The starting design was a 66-residue minibinder of three helices, directed at a Pvc16 N-terminal domain-containing protein from Acidobacteriota.

Target sequence: MSQTAAIAGVTLTLKTLLETSYRARGGENRHLADVLVTTMPVDRARGVHHRCQLNLALATVVDNTSMRNAVGLGSRGGGVGSGATQALDLLYLLTAYGQEDDDVGAQHVLGAALRTLHEQPVLPAIVLADVFPHSGASGTLDQVRVTQAPLTREQIVAWWLAFHTPYRLSAAVQVTGVSLG

Starting design: SEEEERRETMELLERLERIAAKYGNLSLSVMIRLAEIANEAGADLERVKKMARKLKRMVEELVRRN

Here is the predicted structure of the unmutated complex.
Amino acid sequence: MSQTAAIAGVTLTLKTLLETSYRARGGENRHLADVLVTTMPVDRARGVHHRCQLNLALATVVDNTSMRNAVGLGSRGGGVGSGATQALDLLYLLTAYGQEDDDVGAQHVLGAALRTLHEQPVLPAIVLADVFPHSGASGTLDQVRVTQAPLTREQIVAWWLAFHTPYRLSAAVQVTGVSLG
Amino acid sequence: SEEEERRETMELLERLERIAAKYGNLSLSVMIRLAEIANEAGADLERVKKMARKLKRMVEELVRRN
């Protein structure tokens, strides 16, 4: 049941990690003192406000057990192996905005986000799994890792064209190790 | 009452978060904030309390080691 909540749990954990990190850094860097962290679709993330903002958009979910297309012959018939464990890779697009659209402010916001994720590459154990026992998440999320996505700049730009919005300073990150048991 | 217990649990978690932040432990701070979110969202109270006790022990260990 809560396998479907695992994706949302990862998103919430990343949001909370970034919020907590910005709060900790805000005393030393004025660009980080008041950063709004959102989890909205790229084309809706920047509302009417002018605050510093980091948007965390889940761009795609990839079935890790099906990634055998990189070896040219596909997975074992596209099905799961015995044990029925499904592993996911989550790709997020992080989009940064400076106060009143200041580009330098946006650079500080994004840089701090990437630094935070670099310094915390293994996500904290997701406490929500312990309070929602039918999630199955405690054993499936304890080695969830965040890395910079292997996407090229051209691939990221293609996403922006598909969103029908102007390009904004962004970076792609990949979350691996999410198991749906 | 359950409302009273949730308020008590929230107060404990907020105190624990301040301590974890004071000692610069980002991972523990995040776990405590997630427990706060679960408590506010009305997650199973007994499970939230169990997690709060676990987090309390982790914070106590953090303080002891410093």

Helix 2 supplied most of the interface, laying Leu26, Val30, Met31, Leu34, Ile37 and Ala38 across the target's helical stretch from Leu12 to Ser21 and a second segment bearing Pro124, Val127 and Val131. Binder helix 3 added Arg47, Met51 and a salt bridge from Lys54 to target Asp130, while Glu17 of helix 1 paired with target Arg23. All structures and binding effects described here come from computation, not measurement. Each variant was made from the best design so far, called the template.

## Variant 1: R33P

R33P replaced a helix 2 arginine that lay against target Thr16 and the similarly charged Arg23. As a result, predicted affinity fell sharply. No reliable bound arrangement emerged. Proline lacks the backbone NH that helical hydrogen bonding requires, so it probably distorted the main binding helix.

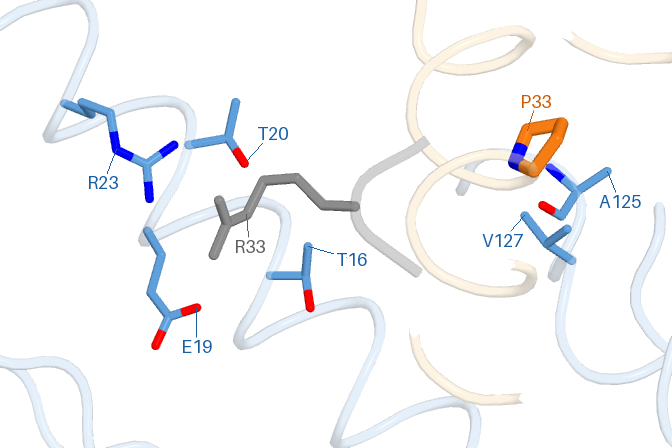
R33P laid onto the template's pose, with the old side chain in gray, the new one in orange and target residues, including Thr16, Glu19, Thr20 and Arg23, in blue. Here and below, any dashes link polar atoms that lie close in one sampled model; only those that persist from model to model count as bonds in the text.

## Variant 2: M31F

M31F put an aromatic ring in place of the helix 2 methionine resting on target Pro124 and Val127. There was reason to expect much weaker binding. The binder could not be placed with confidence, and the rigid ring may have fitted this surface less readily than flexible methionine.

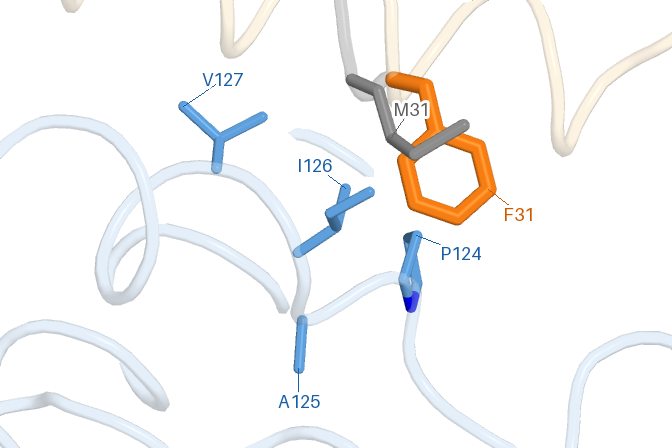
M31F beside target Pro124, Ala125, Ile126 and Val127.

## Variant 3: M31N

M31N exchanged the same methionine, on target Pro124 and Val127, for a small amide. The variant was predicted to be the stronger binder and became the template. Asn31 kept both contacts, reached target Ile126 and hydrogen-bonded to the backbone of Ile126 and Val127. These polar bonds plausibly accounted for the gain in this setting.

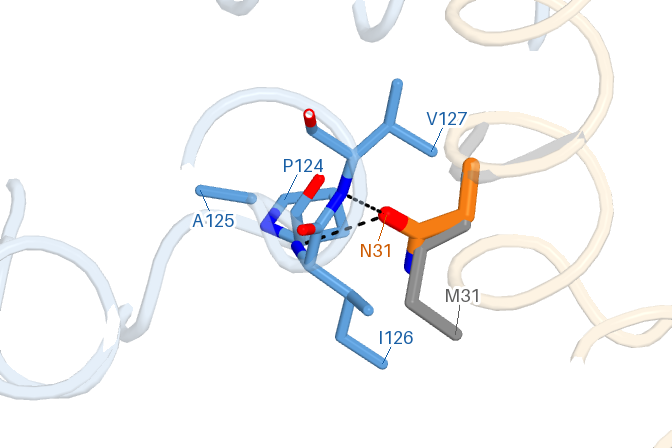
M31N with target residues Pro124 to Val127.

## Variant 4: R6K, S27R and E40R

R6K in helix 1 was combined with S27R and E40R in helix 2. Ser27 had only grazed target Gln120 and Pro124, and the other two residues had no lasting contact. Modelling indicated improved binding, and all three mutations were carried forward.

Arg27 lay against target Gln120 and Pro124 and hydrogen-bonded to Gln120 and the Val122 backbone. The salt bridge from binder Lys54 to target Asp130 also reappeared. Since Lys6 and Arg40 did not engage the target, Arg27 was the likeliest contributor, although this variant could not separate the three.

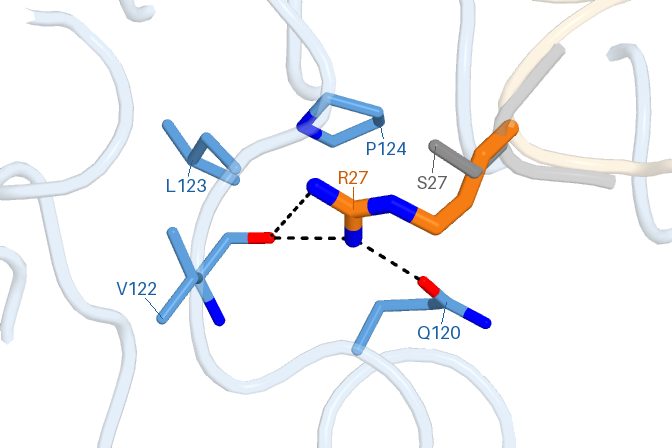
S27R beside target Gln120, Val122, Leu123 and Pro124.

## Variant 5: L26N, R47S and M51F

L26N changed a helix 2 leucine touching target Leu17, Thr20, Ser21 and Gln120. In helix 3, R47S changed the residue on target Pro133, and M51F the one on Val127, Asp130 and Val131. Together they were predicted to reduce affinity greatly relative to the template. The bound arrangement was uncertain. Lost nonpolar packing or crowding by the new ring could have contributed, but no single mutation could be blamed.

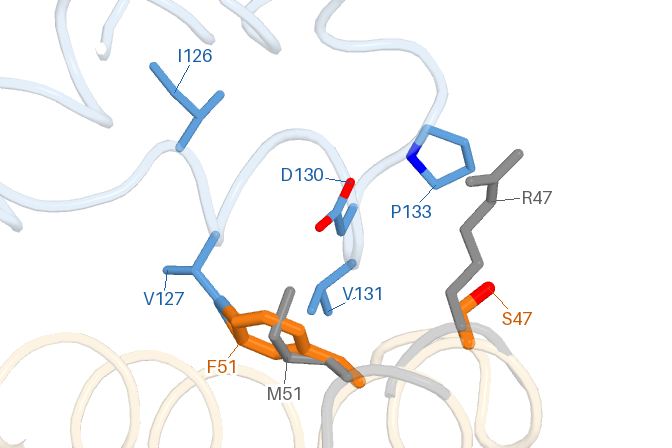
M51F and R47S near target Val127, Asp130, Val131 and Pro133.

## Variant 6: A35L

A35L enlarged a helix 2 alanine in contact with target Val127. Computed affinity held roughly steady, and the template was kept. Leu35 touched the same valine and found no new partner, suggesting that there was room for a larger side chain but little to gain from it.

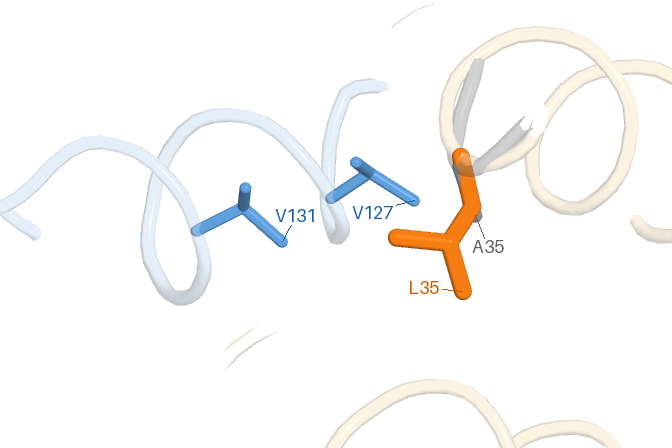
A35L next to target Val127 and Val131.

## Variant 7: R47D

R47D reversed the charge of the helix 3 residue resting on target Pro133. Binding was expected to be weaker. Asp47 made no persistent contact, and binder Asn31 lost its hydrogen bond to the target Ile126 backbone. Aspartate was probably too short to reach the surface, and its charge may have been unwelcome near target Asp130.

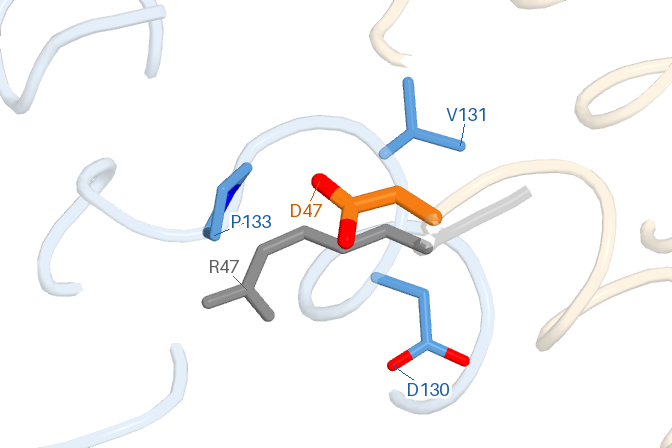
R47D with target Asp130, Val131 and Pro133.

## Variant 8: N31D, A35E and A38E

N31D, A35E and A38E placed three acids along helix 2. Asn31 had bonded to the backbone of target Ile126 and Val127, while Ala35 and Ala38 had touched target Val127 and Phe132, respectively. The variant was modelled as a far weaker binder than the template, with no dependable placement.

Burying carboxylates on a largely nonpolar patch near target Asp130 was probably costly, and an aspartate side chain cannot donate hydrogen bonds as asparagine does. The individual effects were not resolved.

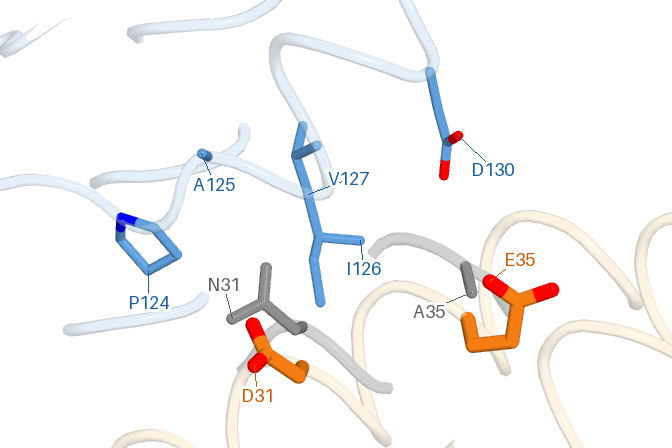
N31D and A35E near target Pro124, Ile126, Val127 and Asp130.

## Variant 9: R33Q

R33Q neutralized the helix 2 arginine, which in this template formed a salt bridge with target Glu19 and a hydrogen bond with Thr20, close to Arg23. The prediction was severely impaired binding.

Gln33 kept the bond to target Thr20 and touched Thr16, but the salt bridge was gone. Binder Leu26 also lost contact with target Ser21, Arg27 its hydrogen bond to target Gln120, and Lys54 its pairing with target Asp130. Arginine's reach and charge apparently outweighed any repulsion from target Arg23.

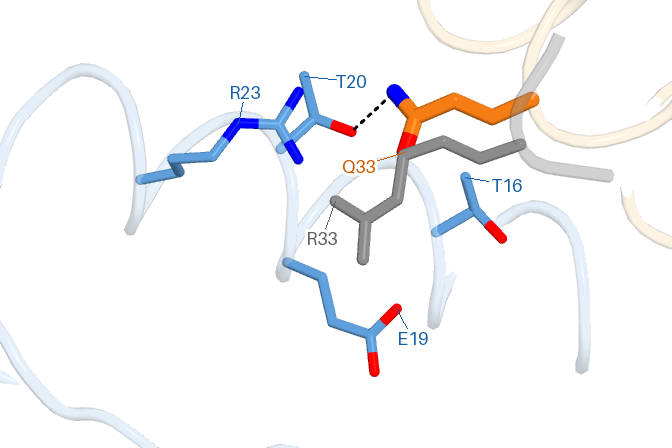
R33Q facing target Thr16, Glu19, Thr20 and Arg23.

## Variant 10: M51E

M51E introduced an acid where the helix 3 methionine covered target Val127, Asp130 and Val131. Compared with the template, it was predicted to lower affinity drastically. No trustworthy complex was obtained. A carboxylate here would probably have to shed water against the target's valines while being repelled by its aspartate.

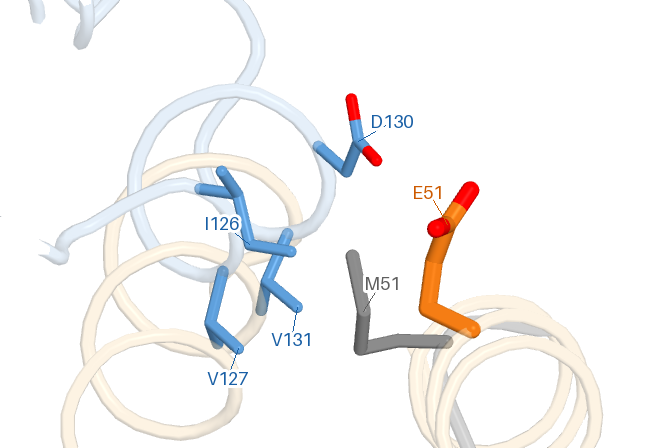
M51E laid onto the template's pose beside target Ile126, Val127, Asp130 and Val131.

## Variant 11: L26D

L26D replaced the helix 2 leucine seated among target Leu17, Thr20, Ser21 and Gln120. Predicted affinity dropped steeply as a result. Asp26 merely brushed target Gln120, binder Arg27 lost its hold on that glutamine, and binder Ile37 left target Leu12. Losses so far apart suggested that the leucine's nonpolar packing helped seat the whole helix.

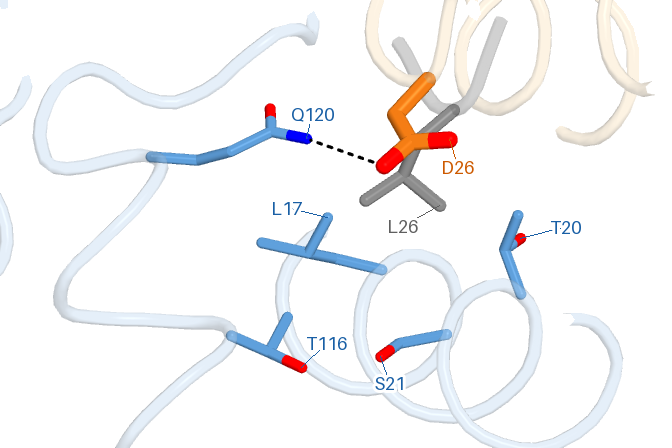
L26D among target Leu17, Thr20, Ser21, Thr116 and Gln120.

## Variant 12: V30L, L34Y and A35L

V30L, L34Y and A35L enlarged three helix 2 residues. Val30 had touched target Thr16, Leu17, Thr20 and Pro124, Leu34 had touched target Leu12, Thr13, Thr16 and Val127, and Ala35 had shared that valine. The calculations gave reason to expect much weaker binding, and left the binder's position unresolved. Because A35L alone had been tolerated, crowding at position 30, 34 or both was the likelier cause.

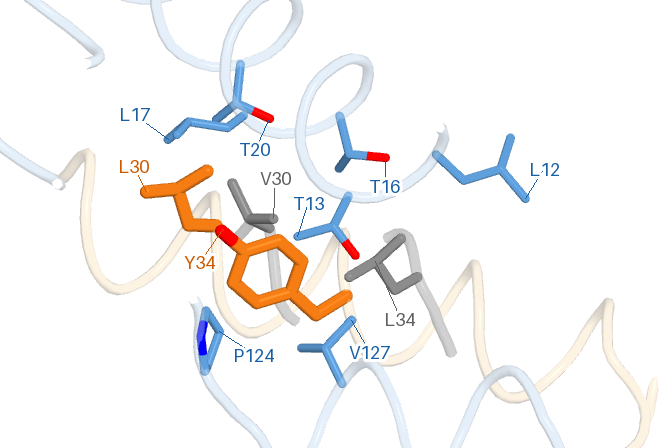
L34Y and V30L with target Leu12, Thr13, Thr16, Leu17, Thr20, Pro124 and Val127.

## Variant 13: R33D

R33D reversed the charge of the helix 2 arginine bonded to target Glu19 and Thr20. The variant was predicted to be by far the weaker binder, and no convincing bound structure emerged. Although aspartate might have complemented target Arg23, it was probably too short and may have been repelled by Glu19. As with glutamine and proline, losing the arginine appeared costly.

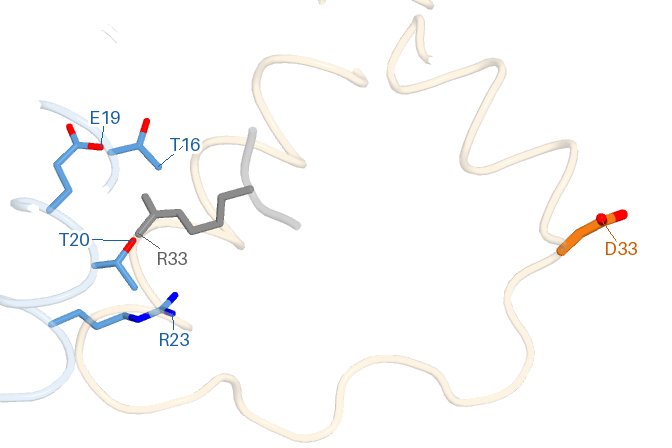
R33D laid onto the template's pose near target Thr16, Glu19, Thr20 and Arg23.

## Variant 14: I37T

I37T made the helix 2 residue on target Leu12 smaller and more polar. Modelled binding was essentially unaltered, and the template was retained. Thr37 still touched that leucine, so a smaller branched side chain seemed sufficient at this edge of the interface.

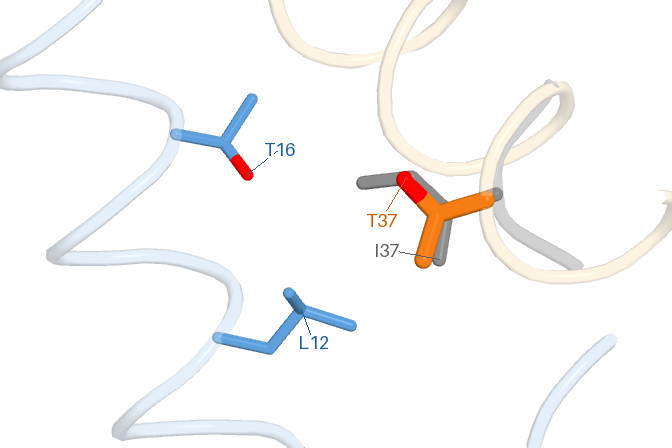
I37T beside target Leu12 and Thr16.

## Variant 15: R27K

R27K kept the charge of the helix 2 arginine that engaged target Gln120, Pro124 and the Val122 backbone. Relative to the template, it was predicted to reduce affinity. Lys27 retained only the contact with target Pro124, and binder Leu26 no longer reached target Gln120. This implied that arginine's flat guanidinium group, with its several hydrogen-bond donors, offered something that charge alone did not.

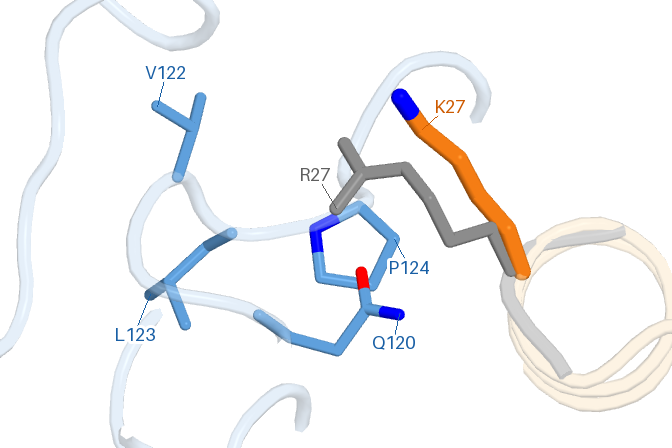
R27K with target Gln120, Val122, Leu123 and Pro124.

## Variant 16: N31W

N31W put a bulky ring system in place of the helix 2 asparagine bonded to the backbone of target Ile126 and Val127. Computed affinity decreased. Trp31 rested on target Pro124 and Val127 without those bonds, and binder Arg27 and Val30 both lost contact with the proline. The indole may have kept its neighbors from settling onto the surface.

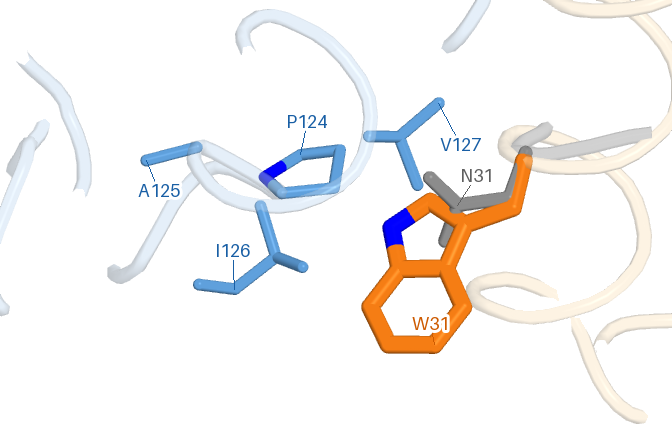
N31W next to target residues Pro124 to Val127.

## Variant 17: N31M

N31M restored the original methionine in place of the asparagine that engaged target Ile126 and Val127. Binding was expected to be stronger, and the variant became the template. Met31 lay on target Pro124 and Val127 without the backbone hydrogen bonds. Binder Leu26 and Arg27 no longer packed against target Gln120, nor Val30 against target Thr16.

These contacts did not explain the gain. The opposite exchange had been favored before R6K, S27R and E40R were introduced, so the preference at position 31 may have depended on the surrounding sequence, or reflected variability in the predictions.

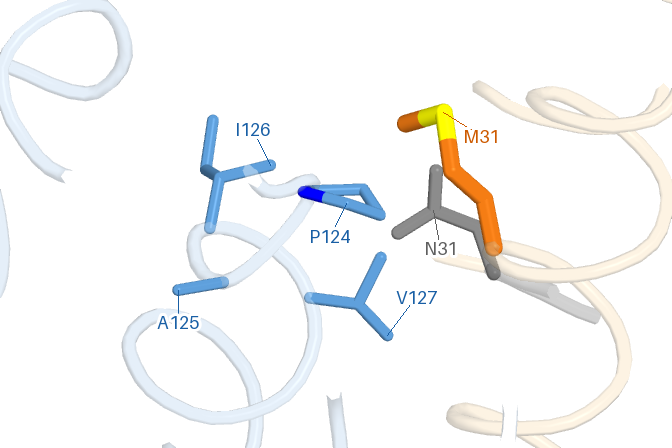
N31M beside target Pro124, Ala125, Ile126 and Val127.

## Final design and target preferences

Variant 17 was the best design overall: SEEEEKRETMELLERLERIAAKYGNLRLSVMIRLAEIANRAGADLERVKKMARKLKRMVEELVRRN

It differed from the starting design only by R6K, S27R and E40R, yet was predicted to bind far more strongly, with a confidently modelled interface.

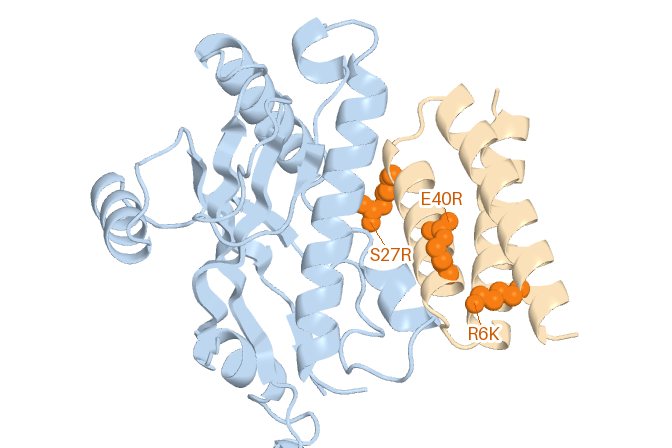
The final complex, with the target in pale blue, the binder in pale orange and the side chains that differ from the start as orange spheres.

The predictions favored a helix presenting medium-sized nonpolar side chains, Leu26, Val30 and Leu34, to the surface formed by target Leu12 to Ser21, Pro124 and Val127, supported by binder Met51 over target Val127 and Val131. Arginine was preferred around this core. In the final design, Arg27 bonded to the target Val122 backbone, Arg33 lay along target Thr16, Thr20 and Arg23, and Arg47 bonded to the target Asp130 backbone. Binder position 31 suited methionine or asparagine, while leucine at 35 and threonine at 37 were tolerated without benefit.

The predictions disfavored acids at binder positions 26, 33, 47 and 51, aromatic rings at 31, lysine at 27, and glutamine or proline at 33. They also argued against clustering acids at 31, 35 and 38 or enlarging 30 and 34, although those mutations were examined only in combination.